The target is a putative pterin-4-alpha-carbinolamine dehydratase from Neisseriaceae.

Target sequence: MKLTELECRAGAPRLGAVELDDLLDALPEWALDGDAITREYRFADYYRTIAFVNALAWIAHQADHHPDLSVHYNRVVVRFGTHDAGGVTLNDLICAARCDALLEHAA

Starting nanobody binder, numbered sequentially along its chain: QVQLQESGGGLVQAGGSLRLSCAASGNIRHFKVMGWYRQAPGKEREFVAAILSSGVEYYADSVKGRFTISRDNAKNTVYLQMNSLKPEDTAVYYCASLDGKYWGQGTQVTVSS

Folding the sequences together gives this model.
């Protein structure tokens, strides 16, 4: 099963610990950090870093689900969490998987 | 090594029911997430349902309320109960593991009007 094939939904509930652990196996580069998941992406230069951020913004816009970003010269830290659910939801995982999929196309 | 074997497909009239089975074998220590996909002629594979080791179920909108996924962890078997079948459900149904590494050969489901 690929998480990118699931649909984000308004009002998604907070994932339980066992459910989250099961699904995080599909996101080996992401880490649980409190009530969110986070990943650092690294690139060769600022142009590629910003290009990734722009592609990510499109994913977030289409999903109506937006991460926190820390954008640097050659890296971006992406943090997905769901404030009104008080933790990680399926929407966070789906969006994280969609961000990872951008790397497959960027080669 | 993991092998997945689907069974239970066939021809059924609209409104009928079928139950698909997926027997997993080999050295799988973790059947954390298993699921069903389907592919109709000329279309891409689409997600149907998934079940976690915890028993939590996920469904595509097109099958929600009509299909039920379940698992028997003792037998390493996943089931898909398909009720109220429609001609649009006609496809080859595939069982798959979480990472997409292991796929069954597929079982044909044909729903006649």
């Amino acid at each position: 099963m690929k998480l990118t094939e699931l649909e984000c939904r308004a009002g998604a509930p907070r994932l339980g610990a066992v459910e989250l652990d099961d699904l995080l196996d599909a996101l080996p580069e992401w880490a649980l950090d409190g009530d969110a998941i986070t990943r650092e992406y690294r690139f060769a230069d600022y142009y590629r870093t910003i290009a990734f951020v722009n592609a990510l913004a499109w994913i977030a816009h289409q999903a109506d689900h937006h991460p926190d970003l820390s954008v640097h010269y050659n890296r971006v830290v992406v943090r997905f969490g769901t404030h009104d659910a008080g933790g990680v939801t399926l929407n966070d995982l789906i969006c994280a998987a969609r961000c990872d999929a951008l790397l497959e196309h960027a080669a | 090594q993991v092998q997945l074997q689907e069974s239970g497909g066939g021809l059924v009239q609209a409104g009928g029911s079928l139950r698909l089975s997926c027997a997993a074998s080999g050295n799988i220590r973790h059947f954390k997430v298993m699921g069903w996909y389907r592919q109709a002629p000329g279309k891409e594979r689409e997600f149907v349902a998934a079940i976690l080791s915890s028993g939590v179920e996920y469904y595509a909108d097109s099958v929600k309320g009509r299909f039920t996924i379940s698992r028997d962890n003792a037998k390493n078997t996943v089931y898909l109960q398909m009720n109220s079948l429609k001609p649009e459900d006609t496809a080859v149904y595939y069982c798959a593991s979480l990472d997409g590494k292991y796929w069954g050969q597929g079982t044909q489901v044909t729903v006649s009007s």

Every structure and binding outcome here is predicted rather than measured.

How would binding shift if the binder took on S53R+L98P? It is predicted to weaken. CDR2 gains a positive charge and CDR3 a rigid proline, but neither this variant nor the start docks convincingly, so contacts cannot explain the loss. The start remains the current lead, on which each variant is built until one surpasses it.

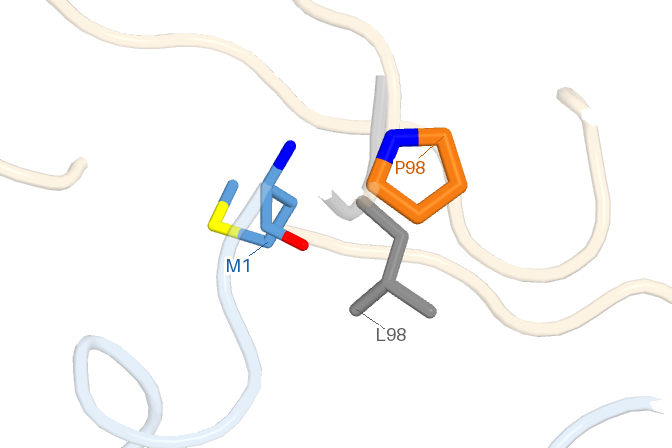
L98P near target Met1, with the old binder overlaid on the new pose, the old side chain gray, the new one orange and target residues blue. Here and below, any dashes link polar atoms that lie close in one sampled model; the text counts only contacts that most of the models share.

With L98K, does the binder become less sticky toward the target? Yes, it is predicted to be less sticky. A hydrophobic CDR3 side chain becomes charged, and there is still no reliable binding geometry to interpret.

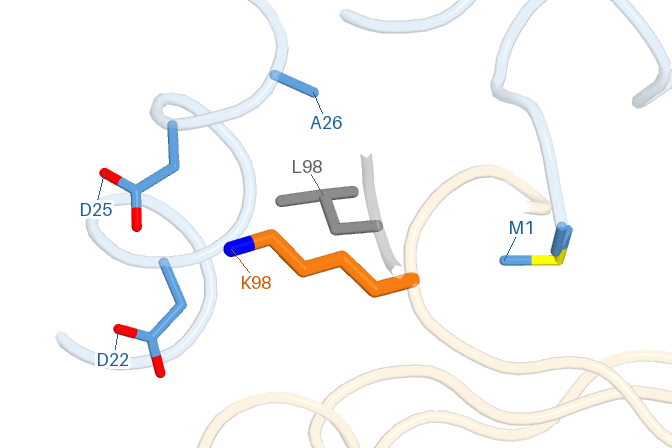
L98K with target Met1, Asp22, Asp25 and Ala26.

After L52Y+S54G+L98V, is this a worse binder than the current lead? Yes, it is expected to bind worse. CDR2 gains an aromatic ring and a flexible glycine while the CDR3 leucine shrinks. Placement stays uncertain, and the effects cannot be separated.

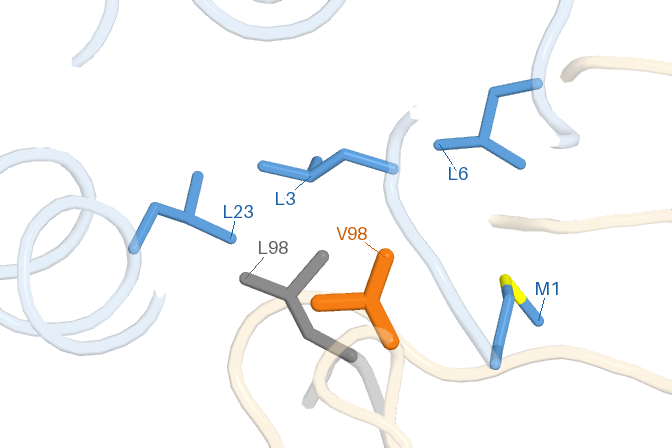
L98V with target Met1, Leu3, Leu6 and Leu23, the old binder overlaid on the new pose.

Does S54D push affinity up or down? Down, in the prediction. A small hydroxyl in CDR2 gives way to a negative charge, but what that charge faces remains unclear.

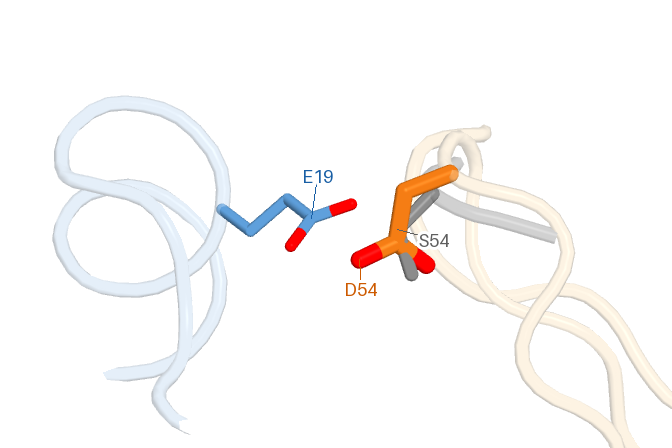
S54D near target Glu19, the old binder overlaid on the new pose.

Would swapping the current lead for V33S+Y58V+L98F improve our hit? No, it is a predicted setback. CDR1 becomes more polar, CDR2 loses a ring and CDR3 gains one, without the binder finding a dependable pose.

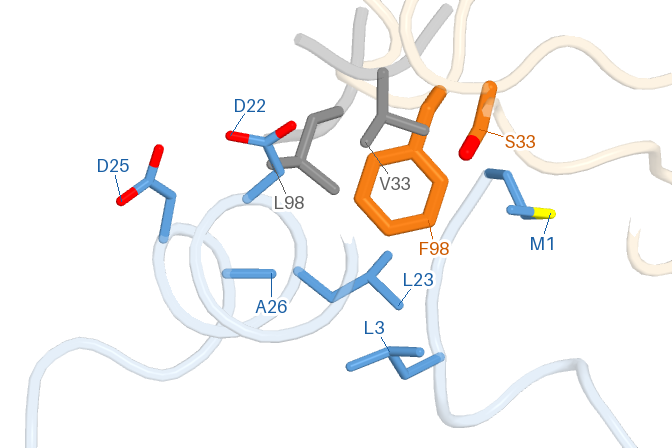
L98F and V33S with target Met1, Leu3, Leu23 and Ala26.

What is the net effect of S54G? A net loss in computed binding. Glycine may loosen CDR2, though there are no trustworthy contacts to support that reading.

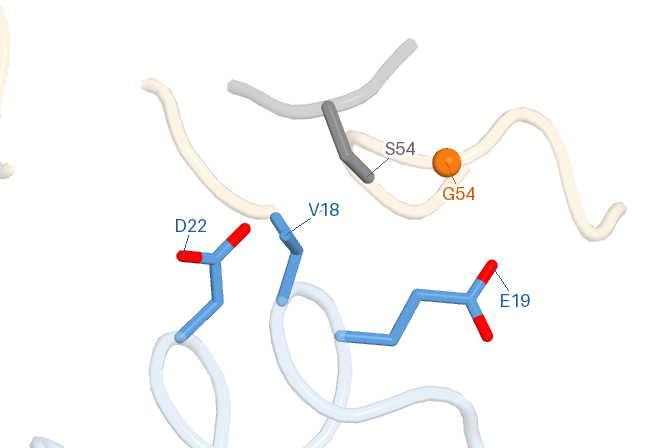
S54G with target Val18, Glu19 and Asp22.

How would binding shift with V33L? It is predicted to strengthen greatly. The binder now adopts a well-defined pose, with its Leu33 in CDR1 resting against target Met1. Leucine reaches farther than valine, which plausibly lets it meet the hydrophobic methionine and settle the surrounding loops. This variant becomes the current lead.

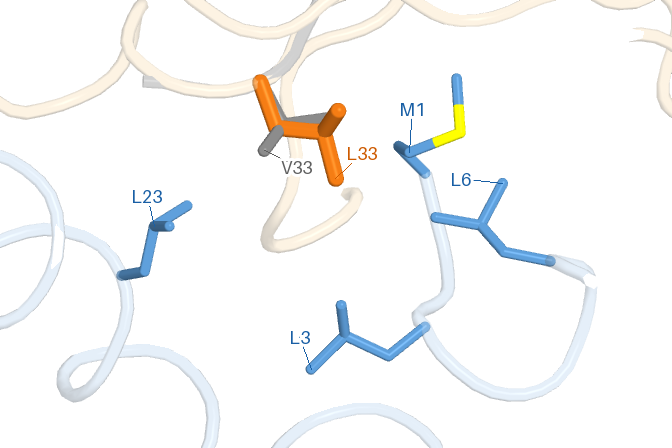
V33L with target Met1, Leu3, Leu6 and Leu23, the old binder overlaid on the new pose.

With S54R+V56L+L98Y, does the binder become less sticky? Yes, according to the prediction. Binder Arg54 trades serine's hydrogen bonding to target Glu19 for a salt bridge and bonds to the target's Arg14 backbone. Binder Leu56 reaches target Arg9 as well as Pro13, and binder Tyr98 bonds to the target's Leu23 backbone. Binder Leu52 replaces Lys32 against target Glu19. These mostly added contacts do not explain the decline.

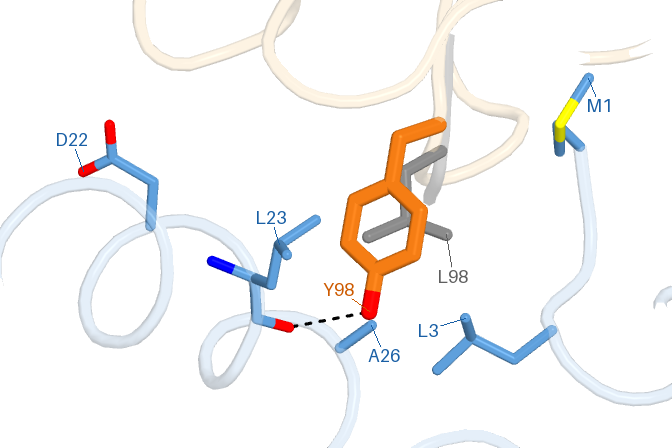
L98Y with target Leu3, Leu23 and Ala26.

After L52P+Y58G, is this a worse binder than the current lead? Yes, predicted binding is far worse, and the pose becomes uncertain. Binder Leu52 lies against target Leu23 and Leu90, and binder Tyr58 against target Leu6, Arg9 and Leu90. Replacing both probably uncovers this largely hydrophobic surface and may distort CDR2.

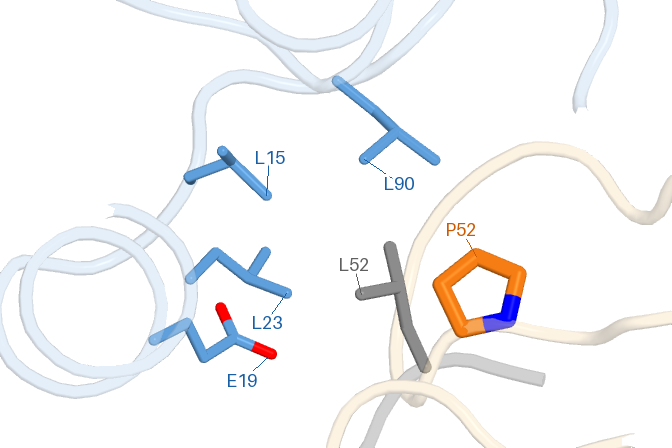
L52P with target Leu15, Glu19, Leu23 and Leu90.

Does K32R+S53T+V56I push affinity up or down? Neither, the prediction suggests. Binder Arg32 preserves the salt bridge to target Asp22, and binder Thr53 the hydrogen bond to target Glu19. The binder's Ile56 adds contact with target Arg9, while its Ser54 loses a bond to target Glu19. Similar chemistry seems to do similar work, and the current lead stays.

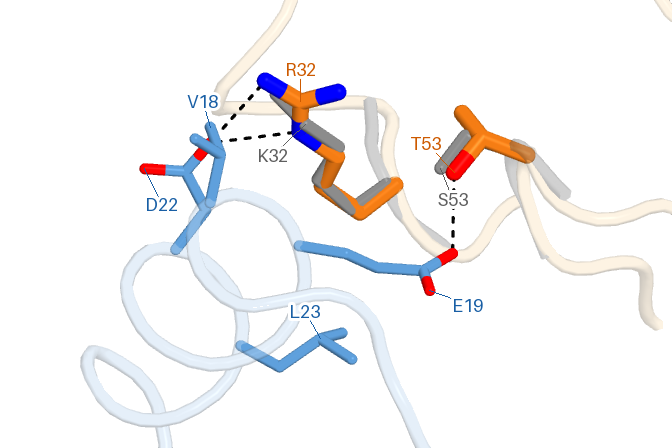
K32R and S53T with target Val18, Glu19, Asp22 and Leu23.

Would swapping the current lead for L33I+G35V+D99S improve our hit? No, it is a large predicted setback. The pose shifts, and binder residue 33 leaves target Met1 for Leu15 and Leu90. Binder Val35 finds no lasting partner, binder Ser99 meets target Asp22 and Leu23, and binder Arg29 loses its salt bridges to target Asp22 and Asp25. Branching close to the backbone at 33 and 35 may crowd the methionine's seat.

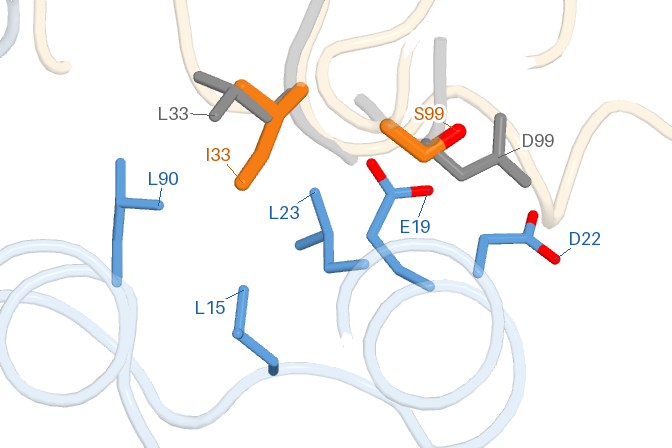
L33I and D99S with target Leu15, Asp22, Leu23 and Leu90, the old binder overlaid on the new pose.

What is the net effect of L98Y alone? A net loss in modelled binding. Binder Tyr98 keeps leucine's contacts with target Leu3, Leu23 and Ala26 and adds a hydrogen bond to the Leu23 backbone. Perhaps accommodating the large ring costs more than that bond returns.

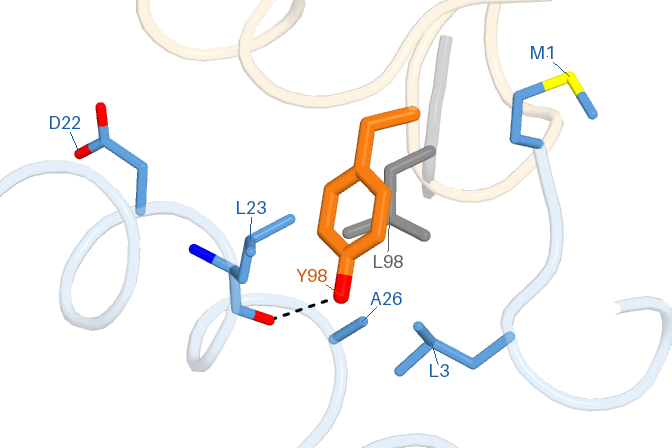
L98Y with target Met1, Leu3, Asp22, Leu23 and Ala26.

How would binding shift with Y58F+S97Q? It is predicted to weaken sharply. Binder Phe58 still covers target Leu6, Arg9 and Leu90, and binder Gln97 keeps the backbone bond to target Met1. Elsewhere, binder Lys32 loses its hold on target Asp22 and Leu23, and binder Ser53 its bond to target Glu19. The missing hydroxyl or the longer glutamine may therefore act indirectly.

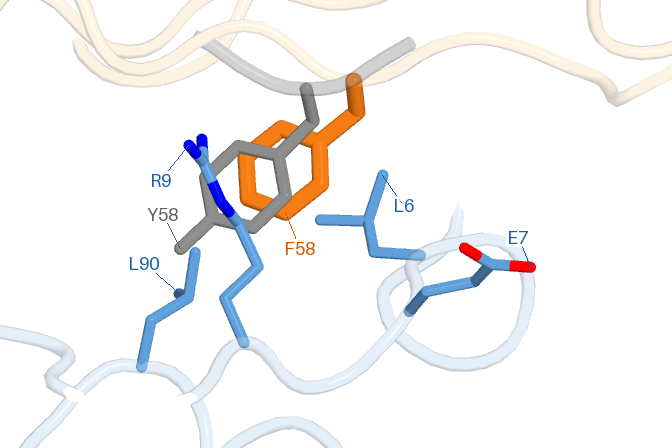
Y58F with target Leu6, Glu7, Arg9 and Leu90.

With L33F+G100D, does the binder become less sticky? Yes, it is expected to. Binder Phe33 extends beyond target Met1 to Leu6 and Leu23, binder Asp100 engages target Met1 and Lys2, and new salt bridges form to target Lys2 and Glu5. Yet binder Lys32 leaves target Leu23, and binder Ser53 releases target Glu19. The bulkier ring might nudge those neighbours aside, but its effect is not isolated.

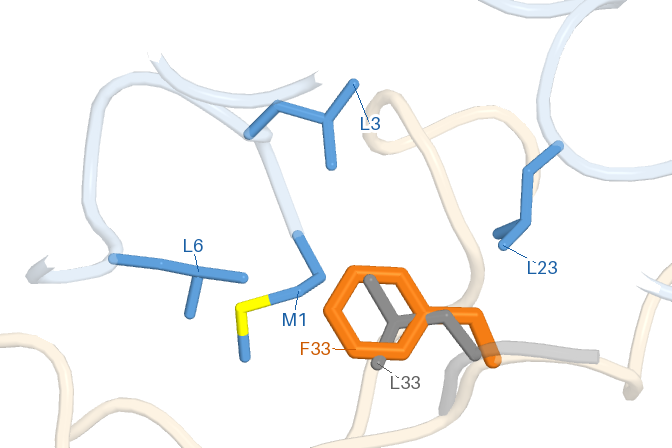
L33F with target Met1, Leu3, Leu6 and Leu23.

After R29F, is this a worse binder than the current lead? Yes, it is predicted to bind much worse. Binder Arg29 in CDR1 forms salt bridges with target Asp21, Asp22 and Asp25, whereas phenylalanine only grazes Asp22. Binder Lys32 and Ser54 also lose contacts. The likely cause is that an uncharged ring cannot complement this acidic helix face.

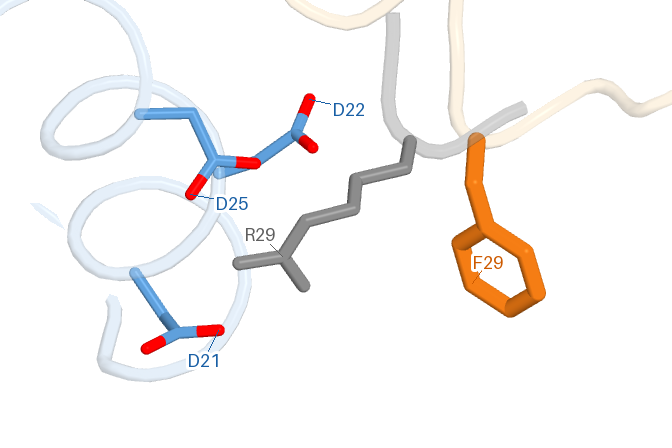
R29F with target Asp21, Asp22 and Asp25.

Does Y58H+S97L push affinity up or down? Far down, in the prediction. The binder's smaller, more polar His58 retains target Arg9 and Leu90 but loses Leu6. Binder Leu97 keeps the backbone bond to target Met1, while binder Lys32 and Ser54 lose contacts with target Glu19. Reduced hydrophobic cover may matter, as may again enlarging residue 97.

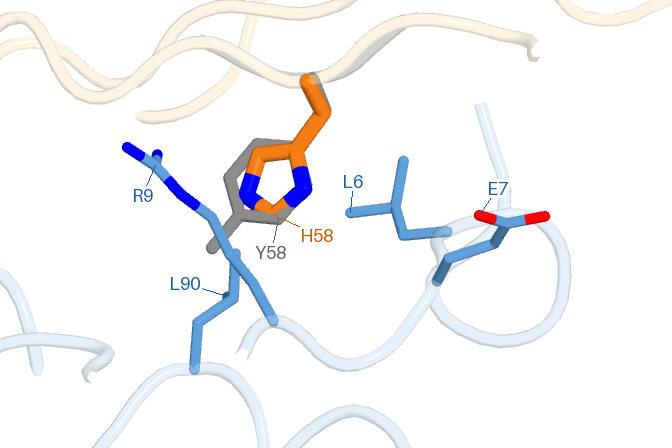
Y58H with target Leu6, Glu7, Arg9 and Leu90.

Would swapping the current lead for L33Y+L52N+G100Y improve our hit? No, it is a severe predicted setback, with no reliable docking. The binder loses leucines that meet target Met1, Leu23 and Leu90, and gains a ring where its Gly100 only brushes that methionine. Bulk and polarity probably suit these hydrophobic contacts poorly, though no single substitution can be blamed.

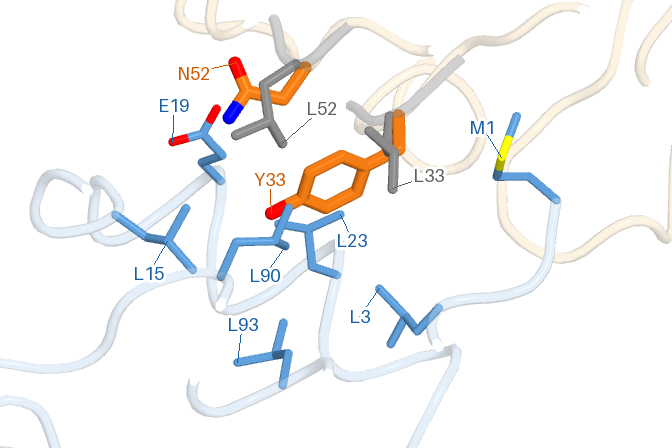
L33Y and L52N with target Met1, Leu3, Leu23 and Leu90, the variant overlaid on the earlier design's pose.

What is the net effect of V56I+G100N? A net gain in predicted binding. Binder Ile56 touches target Pro13 as valine does, while binder Asn100 hydrogen-bonds to the target's Met1 backbone and nestles against Met1 and Lys2. The binder's Asp99 gains a salt bridge to target Lys2, and its Leu33 reaches target Leu6. A closer grip on the target's N-terminus plausibly outweighs lost contacts with its Glu5 and Leu3. Both substitutions join the current lead.

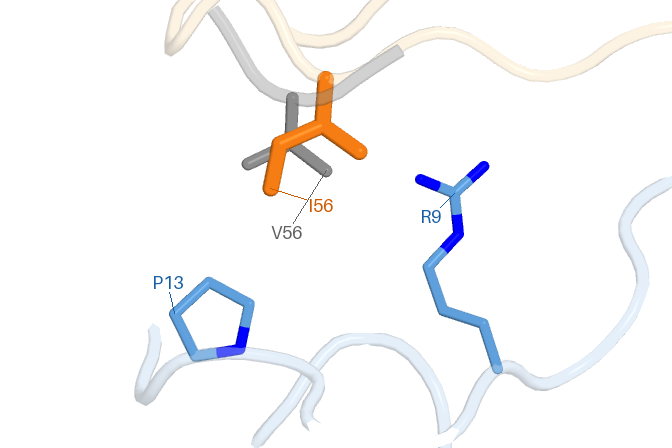
V56I with target Arg9 and Pro13.

How would binding shift with S54Y+E57T+L98H? It is predicted to strengthen. Binder Tyr54 lies across target Leu15 and Glu19, where serine now only skims Glu19, and binder Thr57 retains a backbone bond to target Arg9. Binder His98 trades target Ala26 for Leu3 and bonds to the Leu23 backbone, perhaps fitting more easily than tyrosine. Binder Ile56 loses target Pro13. The credit cannot be divided, and all three substitutions are kept.

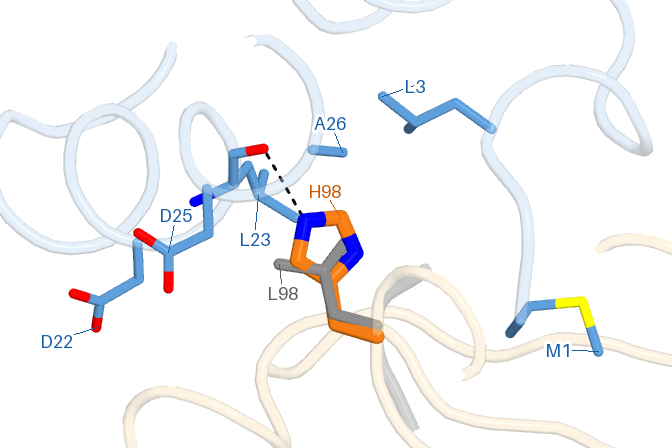
L98H with target Leu3, Leu23 and Ala26.

The best design overall carries V33L+S54Y+V56I+E57T+L98H+G100N and is predicted to bind far better than the start: QVQLQESGGGLVQAGGSLRLSCAASGNIRHFKLMGWYRQAPGKEREFVAAILSYGITYYADSVKGRFTISRDNAKNTVYLQMNSLKPEDTAVYYCASHDNKYWGQGTQVTVSS

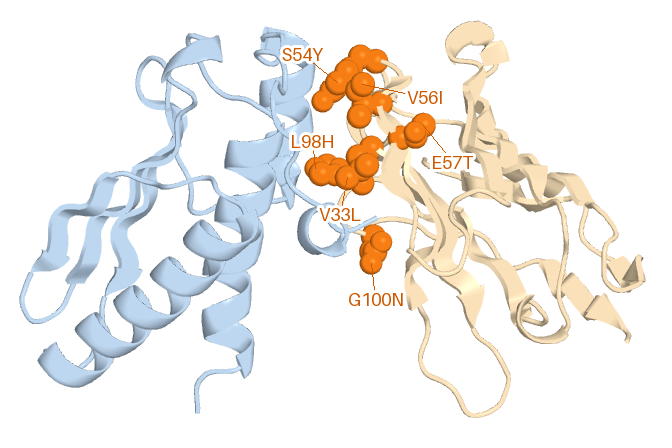
The whole final complex, with the target pale blue, the binder pale orange and side chains that differ from the start as orange spheres.

The predictions favor a binder that grips the target's N-terminus. Binder Leu33, the only gain isolated by a single substitution, meets target Met1 alongside framework Tyr37 and Phe47, while binder Ser97, Asp99 and Asn100 supply polar bonds. They also favor hydrophobic Leu52 and aromatic Tyr58 on the binder over the target's leucines, and positive charges facing its aspartates, with arginine at binder position 29 and lysine or arginine at 32. Binder Tyr54 and His98 are supported only in combination with Thr57.

On the binder, the predictions discourage trading Arg29 for a hydrophobic ring or placing tyrosine at 98. Less certainly, since these substitutions come in groups, they disfavor isoleucine or aromatics at 33, larger residues at 97, and replacing Leu52 or Tyr58.